How does a small helical protein grip a surface where aromatic rings and a methionine lie among hydroxyl groups, charges and exposed loop backbone? It has to cover the greasy parts while giving any polar group it buries a partner in place of water. That was the problem posed by this site on a DUF1801 domain-containing protein from Gryllotalpicola.

The target: MSDTASEVDDYLGSIDEGRAKVLRPYFERAREIVEGTCEGRSYGMPALTYRGKALITLQVTKAGYSVYPFSGVAVSVVAAAHPELETTTGSVHFTTRHPLPIAVFDELLLARRDQIDASMR

The starting design, a 70-residue minibinder: MSKKLKKAFKELIERYGGESVRAQMDALEKLMAQFSGVKSPKDIDWDELEQNPEMQELFQAFMKYLAKDD

A model of the two together, with the target as the first chain:
């Protein structure tokens, strides 16, 4: 059973249409490739969850967009493979001029998904 | 948030508010590590930290700040 539209859709409706159009495909991609995702909140922000844990969120910033996989390990693995990325220890940042390739987003997402699965054995 | 955490948040904004979003995020992550009792942001257990209401409030407040146009 898929989750009903709620927290993520509300967030996307709360920001301008142009930025919502940038973010929506990433949220849709996450639900497409990680089976069992739900919409929820983490740290008071809309987020996708997986097996009851925060999986990933994307948020607008005044400089562009940020991706939060809730895992420094996930960011570190992706950052090592993609030195051109703008990262902090816990986040990946992008803009419309320098978009985040879907393949790289997948790497970040799946690294966090795998971390969650490993924590639950 | 406690008075101590509110003061730290205000000081972070005063010091880093003119810097890039990335630099401000780095500063936030270091602050969260400090209050979590870990030595580095890379050691933050985000699942465990989410159970702390003050850290939830801090992160949410900061993300709202970063989303604002000035």
């Amino acid at each position: 059973m898929s989750d009903t539209a709620s927290e993520v859709d509300d967030y996307l409706g709360s920001i301008d249409e142009g930025r919502a159009k940038v973010l929506r495909p990433y949220f849709e991609r996450a639900r497409e490739i990680v089976e069992g995702t739900c919409e929820g909140r983490s740290y008071g922000m809309p987020a996708l969850t997986y097996r009851g844990k925060a999986l990933i969120t994307l948020q607008v910033t005044k400089a562009g967009y940020s991706v939060y996989p809730f895992s420094g390990v996930a960011v570190s693995v992706v950052a090592a493979a993609h030195p051109e990325l703008e990262t902090t220890t816990g986040s990946v940042h992008f803009t419309t001029r320098h978009p985040l390739p879907i393949a790289v987003f997948d790497e970040l997402l799946l690294a966090r998904r795998d971390q969650i699965d490993a924590s639950m054995r | 948030m406690s008075k101590k955490l509110k003061k730290a948040f205000k000081e972070l904004i005063e010091r880093y508010g003119g810097e890039s979003v990335r630099a401000q995020m780095d500063a936030l992550e270091k602050l969260m590590a400090q209050f979590s009792g870990v030595k580095s942001p890379k050691d933050i257990d985000w699942d465990e930290l989410e159970q702390n209401p003050e850290m939830q409030e801090l992160f949410q407040a900061f993300m709202k700040y970063l989303a604002k146009d000035d």

Every structure and outcome here was computed, and none was tested at the bench. The starting binder set its second helix against the target's loop around Thr88, and its third and fourth helices around the target's Tyr43. A script chose the swaps, making each round's changes in the binder that stood as the running best.

## Round 1: Glu29 and Met63

Glu29Asp/Met63Gln likely made the binder much looser than the running best. The binder's Glu29 had hydrogen-bonded to the target's Thr88 and the backbone of Thr89 and Gly90, while Met63 lay against the target's Met45, Gln59 and Tyr68. The variant could not be placed reliably. Aspartate's shorter reach or glutamine's polarity could each have been responsible.

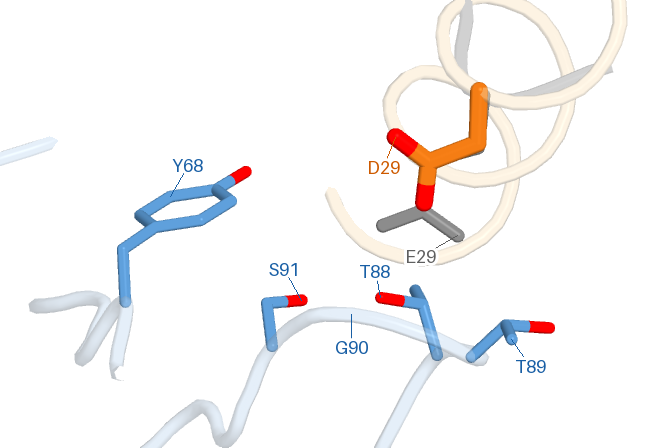
Glu29Asp, with the variant laid onto the earlier pose near target Tyr68 and Thr88 to Ser91; the old side chain is gray, the new one orange and the target's residues blue. In every panel, a dashed line is a polar contact in that particular model; only those that persist from model to model count as bonds in the text.

## Round 2: Glu50, Gln56 and Gln60

For Glu50Thr/Gln56Gly/Gln60Thr, the takeaway was that predicted binding deteriorated. Glu50 had hydrogen-bonded to the target's Ser42 and Tyr43; threonine instead rested on Met45, Ala54 and Phe70. Gly56 only grazed Tyr43, though Thr60 kept the bond to the target's Gly44 backbone. The binder's Trp46 and Phe59 also left Tyr43, suggesting that the swaps together had disturbed the fit around that ring.

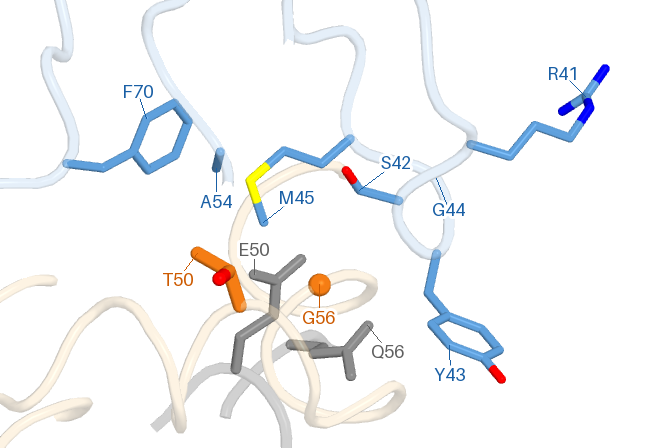
Glu50Thr and Gln56Gly, with target Arg41 to Met45, Ala54 and Phe70.

## Round 3: Asp47

Introduced into the binder, Asp47Ser gave a predicted affinity that was severely compromised. Asp47, on the third helix, had formed a salt bridge with the target's Arg112. Serine, short and uncharged, hardly reached Arg112 or Lys53. With nothing else swapped, the lost charge pair was the natural explanation.

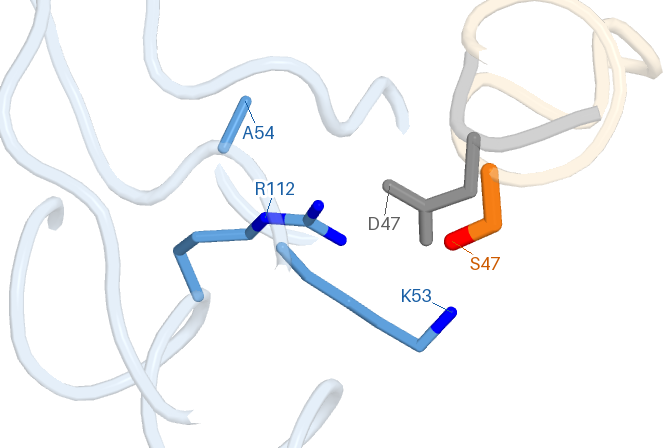
Asp47Ser, with target Lys53, Ala54 and Arg112.

## Round 4: Gly17

Judged against the running best, the Gly17Lys variant's modelled hold was firmer, and it became the new running best. This loop glycine had skimmed the target's Lys62, and lysine made no lasting contact. Elsewhere, the binder's Gln24 gained a hydrogen bond to Lys62, Val21 traded the target's Ala63 for His93, and Trp46 reached the target's Ser71. Perhaps replacing a flexible glycine had repositioned the neighbouring helix.

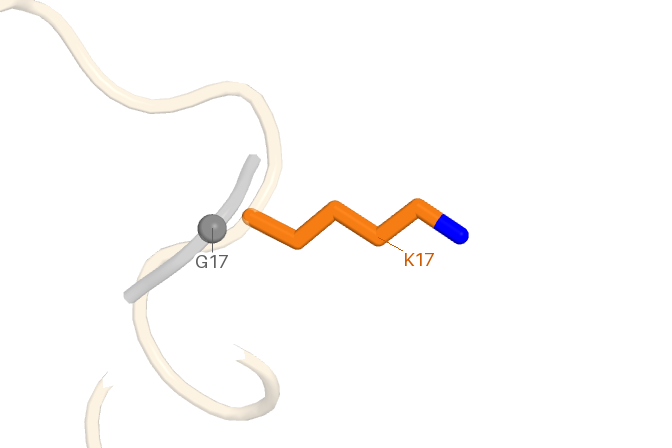
Gly17Lys, with no target residue close enough to draw.

## Round 5: Asp26

Asp26Ser likely left the binder neither tighter nor looser, and was not kept. Asp26, on the second helix, had leaned on the target's Thr88. Serine mostly gave that up while the binder's Arg22 picked it up, so this carboxylate seemed dispensable.

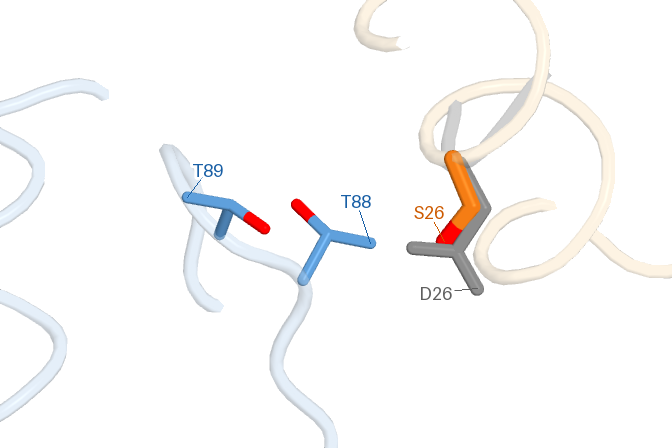
Asp26Ser, with target Thr88 and Thr89.

## Round 6: Glu29 and Phe59

The takeaway for Glu29Arg/Phe59His was that predicted binding deteriorated sharply. No trustworthy pose emerged. Arginine put hydrogen-bond donors where glutamate had offered acceptors to the target's Thr88 loop. Histidine put a smaller, polar ring where Phe59 had nestled among the target's Tyr43, Met45 and Tyr68. Either mismatch might have sufficed.

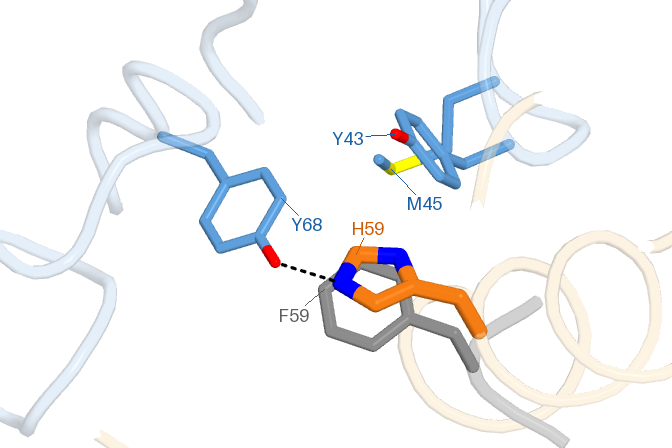
Phe59His, with target Tyr43, Met45 and Tyr68.

## Round 7: Lys68

Lys68Met conserved the binder's predicted affinity, and the running best stood. This tail lysine had only brushed the target's Lys62, and methionine found no regular partner. Removing a positive charge so far out apparently mattered little.

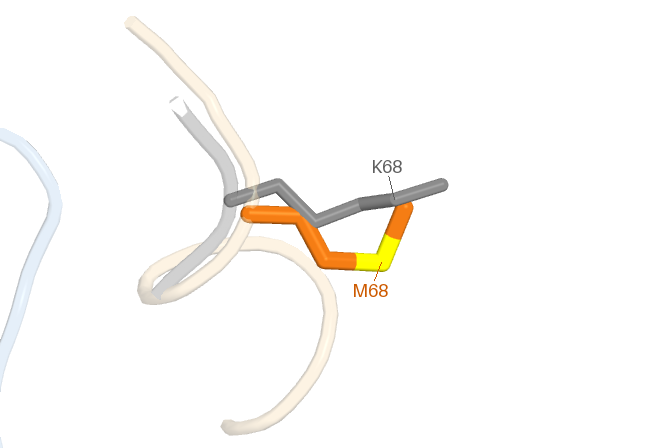
Lys68Met, with no target residue within drawing range.

## Round 8: Met55

Against the running best, the Met55His variant's computed hold was looser. Both side chains, on the fourth helix, barely met the target's Tyr43, so direct contact explained little. Farther away, the binder's Gln24 lost its bond to the target's Lys62 and Val21 left His93, although Arg22 gained a salt bridge with the target's Glu86. Methionine may have been supporting the binder's own helix packing.

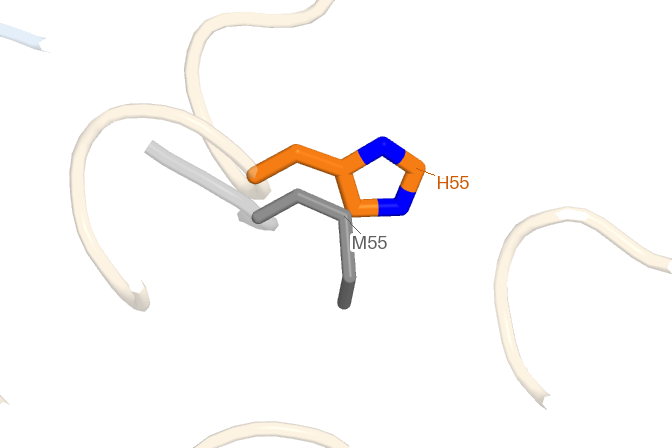
Met55His, with no target residue near enough to show.

## Round 9: Asp26

Asp26Ala likely made the binder neither tighter nor looser, and was set aside. Like serine, alanine scarcely touched the target's Thr88. The position evidently needed neither a charge nor a hydroxyl.

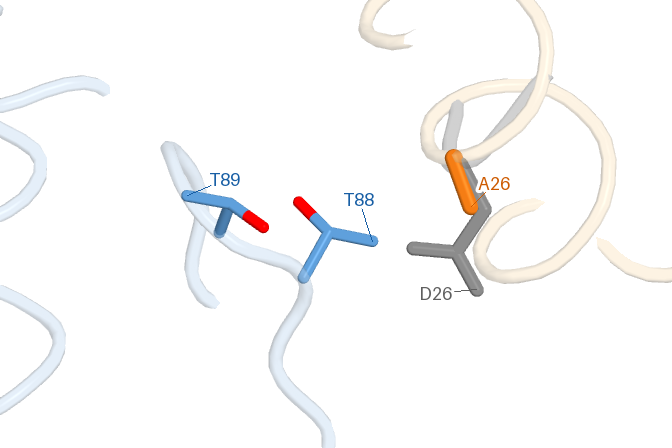
Asp26Ala, with target Thr88 and Thr89.

## Round 10: Leu49 and Gln60

With Leu49Pro/Gln60Ser, the takeaway was weaker predicted binding. Pro49 sat more fully against the target's Tyr43 than leucine had, but proline lacks the amide hydrogen that a helix relies on. Ser60 still touched the target's Gly44 without glutamine's hydrogen bond. The binder's Gln24 and Glu50 also lost their bonds to the target's Lys62 and Ser42, respectively. Neither swap could be singled out.

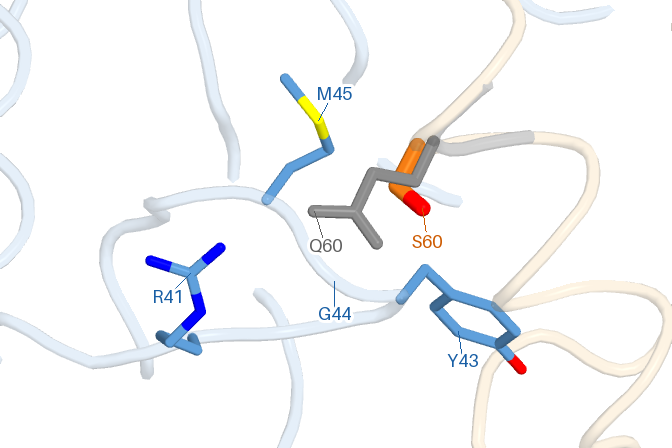
Gln60Ser, with target Arg41, Tyr43, Gly44 and Met45.

## Round 11: Pro41, Gln60 and Lys68

Introduced together, Pro41Ile/Gln60Phe/Lys68Thr compromised the predicted affinity. The binder's loop residue Pro41 had rested on the target's Thr89, and isoleucine drew away. Phe60 covered the target's Gly44, but its ring could not hydrogen-bond to that backbone. Thr68 stayed marginal, like lysine. Either lost interaction could have contributed.

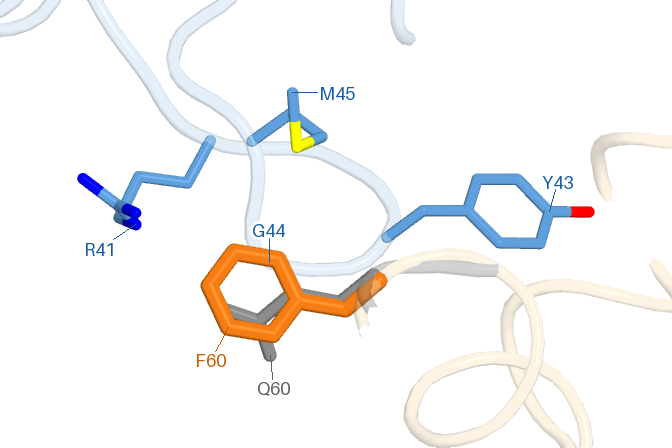
Gln60Phe, with target Arg41, Tyr43, Gly44 and Met45.

## Round 12: Lys68

The Lys68Arg variant's modelled hold was neither firmer nor looser than that of the running best, which stayed in place. Arginine kept the charge and the glancing approach to the target's Lys62, as suited a position with little role in the interface.

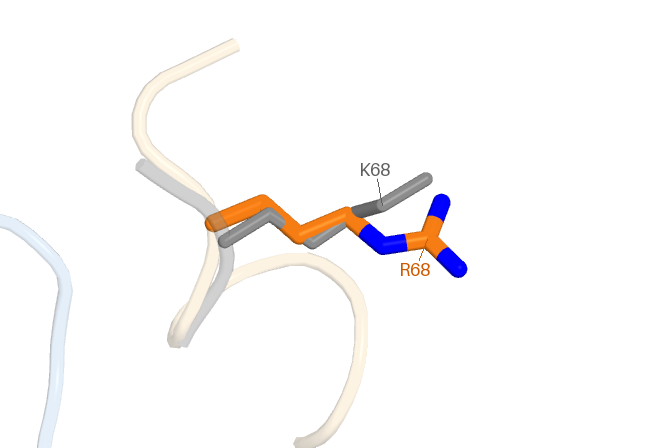
Lys68Arg, with no target residue close enough to appear.

## Round 13: Glu50

Glu50Asn likely left the binder about as tight as before, and was not adopted. Asparagine preserved the hydrogen bonds to the target's Ser42 and Tyr43, and the binder's Asp70 gained a salt bridge with the target's Lys62. Hydrogen bonding, more than charge, seemed to be the job at position 50.

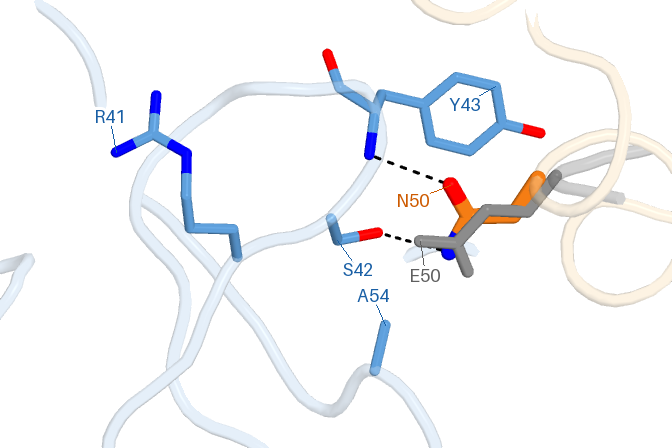
Glu50Asn, with target Arg41, Ser42, Tyr43 and Ala54.

## Round 14: Trp46 and Met63

The takeaway for Trp46Tyr/Met63Val was that predicted binding improved, and both swaps were carried forward. Tyr46 kept tryptophan's backbone hydrogen bond to the target's Tyr43 and its packing against Tyr43 and Phe70, giving up Ser71. Val63 held the target's Met45 and Tyr68 and added Gln59. The binder's Ala67 now reached the target's Val60, though Glu50 lost its bond to Ser42. Smaller side chains may have let the helices settle closer, but the credit belonged to the pair.

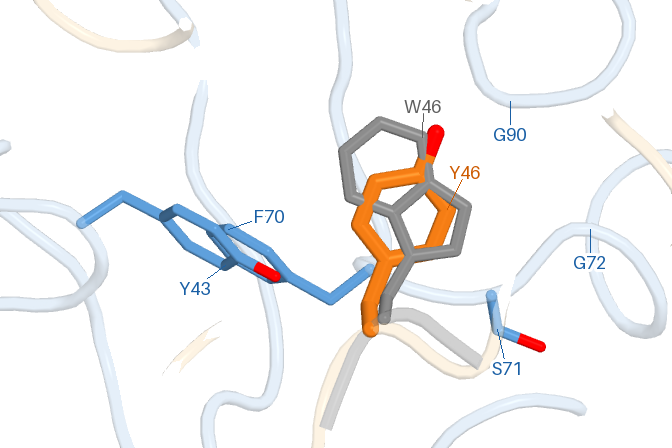
Trp46Tyr, with target Tyr43, Phe70, Ser71, Gly72 and Gly90.

## Round 15: Gln24, Gln56 and Ala67

Gln24Trp/Gln56Tyr/Ala67Met gave a predicted affinity that was heavily compromised. Trp24 forfeited glutamine's hydrogen bond to the target's Lys62, and Met67 lay on the target's Thr61 where alanine had met Val60. Tyr56 stayed on the target's Tyr43 and bonded to the Gly44 backbone, while the binder's Gln60 lost its own bond there. The binder's Glu19 also let go of Lys62. Added bulk may have unseated this edge, though no swap was isolated.

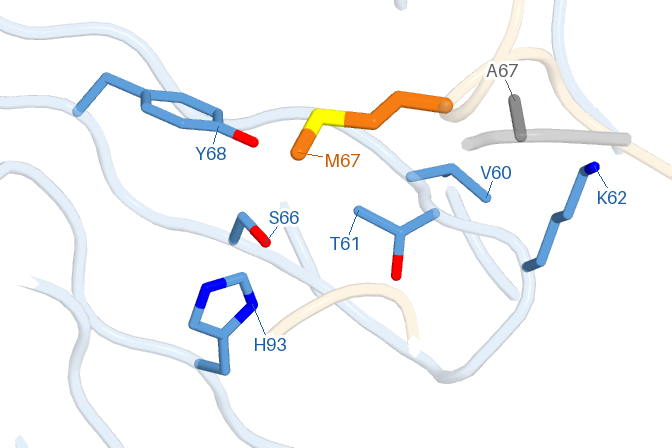
Ala67Met, with target Val60, Thr61, Lys62, Ser66, Tyr68 and His93.

## Round 16: Glu29 and Glu50

Judged against the running best, the Glu29Ser/Glu50Asn variant's computed hold was far looser. Ser29 lost all lasting contact with the target's Thr88 loop, whereas Asn50 bonded to the target's Ser42 and Tyr43. Since Glu50Asn alone had been neutral in an earlier design, suspicion fell on position 29, where serine was probably too short to reach the loop.

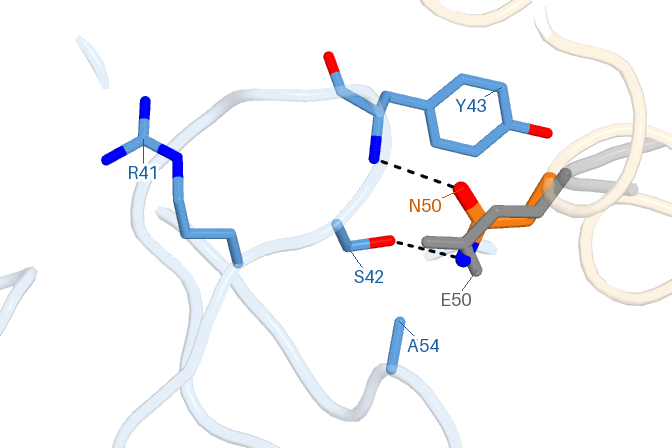
Glu50Asn, with target Arg41, Ser42, Tyr43 and Ala54.

## Round 17: Gln56

Gln56Arg likely made the binder neither tighter nor looser, so the running best was unchanged. Both residues lay against the target's Tyr43, presumably through their aliphatic stems, with the added charge bringing no evident benefit.

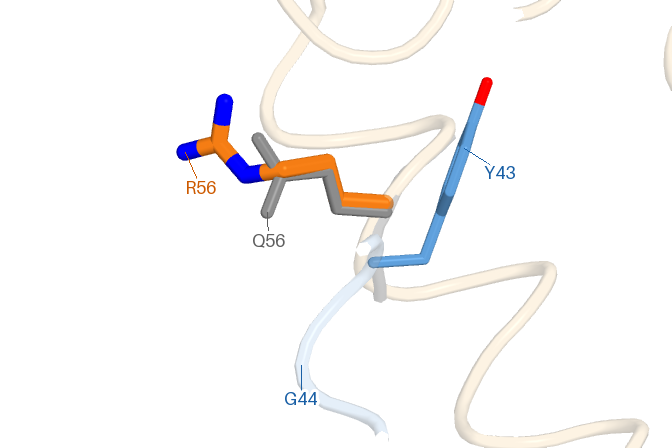
Gln56Arg, with target Tyr43 and Gly44.

## Round 18: Ile13, Gln56 and Asp69

For Ile13Lys/Gln56Arg/Asp69Pro, the takeaway was improved predicted binding, and this became the running best. Position 13, on the first helix, stayed clear of the target. Arg56 lay on the target's Tyr43 as glutamine had, and Pro69, like aspartate, only skirted the target's Lys62, against which the binder's Asp70 now packed. Gln56Arg alone had been neutral, pointing to the other swaps or the combination. Proline might have stiffened the tail, but the contacts explained little.

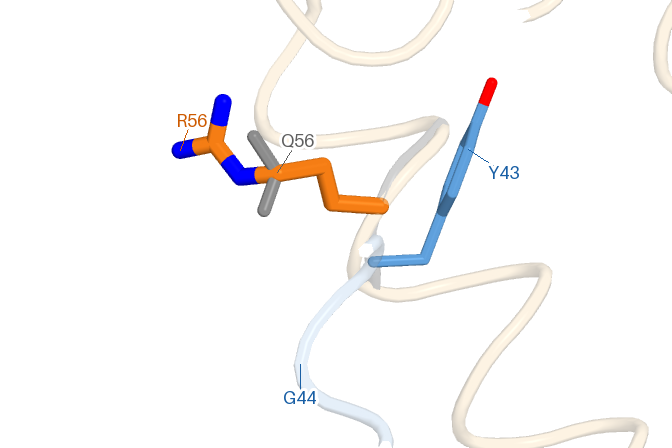
Gln56Arg, with target Tyr43 and Gly44.

## Round 19: Arg56

Introduced into the binder, Arg56Lys conserved the predicted affinity and was not retained. Lysine also lay along the target's Tyr43, consistent with a need for a long stem more than any particular tip.

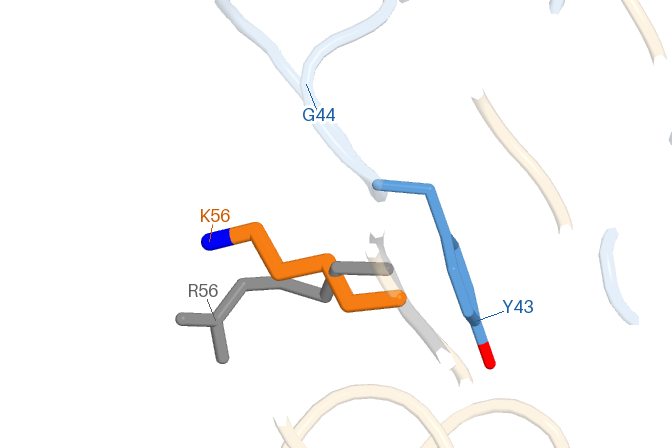
Arg56Lys, with target Tyr43 and Gly44.

## What the target wanted

The best design overall came from round 18, carrying Ile13Lys/Gly17Lys/Trp46Tyr/Gln56Arg/Met63Val/Asp69Pro. It had a confidently modelled interface and was predicted to bind far better than the start.

Its sequence: MSKKLKKAFKELKERYKGESVRAQMDALEKLMAQFSGVKSPKDIDYDELEQNPEMRELFQAFVKYLAKPD

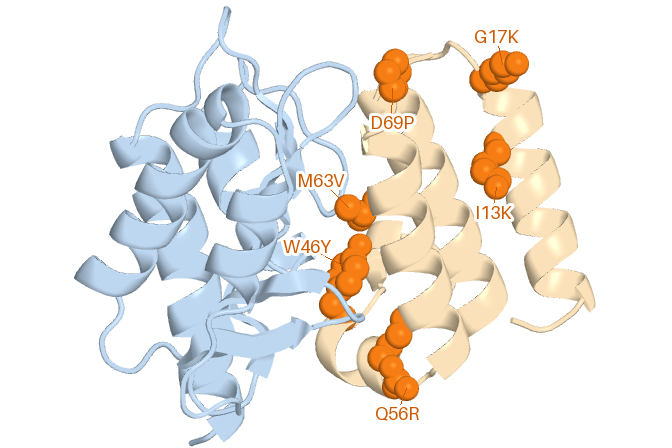
The final complex, with the target pale blue, the binder pale orange and the side chains that differ from the start as orange spheres.

The predictions favored two acidic anchors on the binder: Asp47 paired with the target's Arg112, and Glu29 reaching the target's Thr88 loop. Every variant that changed either fared far worse, although Glu29 was never swapped alone. They also favored a nonpolar centre, with aromatics at binder positions 46 and 59 and a compact valine at 63, together covering the target's Tyr43, Met45, Tyr68 and Phe70.

Around that centre, the preferred binder had hydrogen-bonding side chains at 24, 50 and 60, facing the target's Lys62, Tyr43 and Gly44 respectively, and a long side chain at 56. Positions 26 and 68 were forgiving, while Lys17 and Met55 seemed to help indirectly. The predictions argued against shortening the acidic anchors or placing histidine at 55. Less certainly, because these swaps came in groups, they disfavored polar residues at 59 and 63, proline at 49, and bulk at 24 and 67.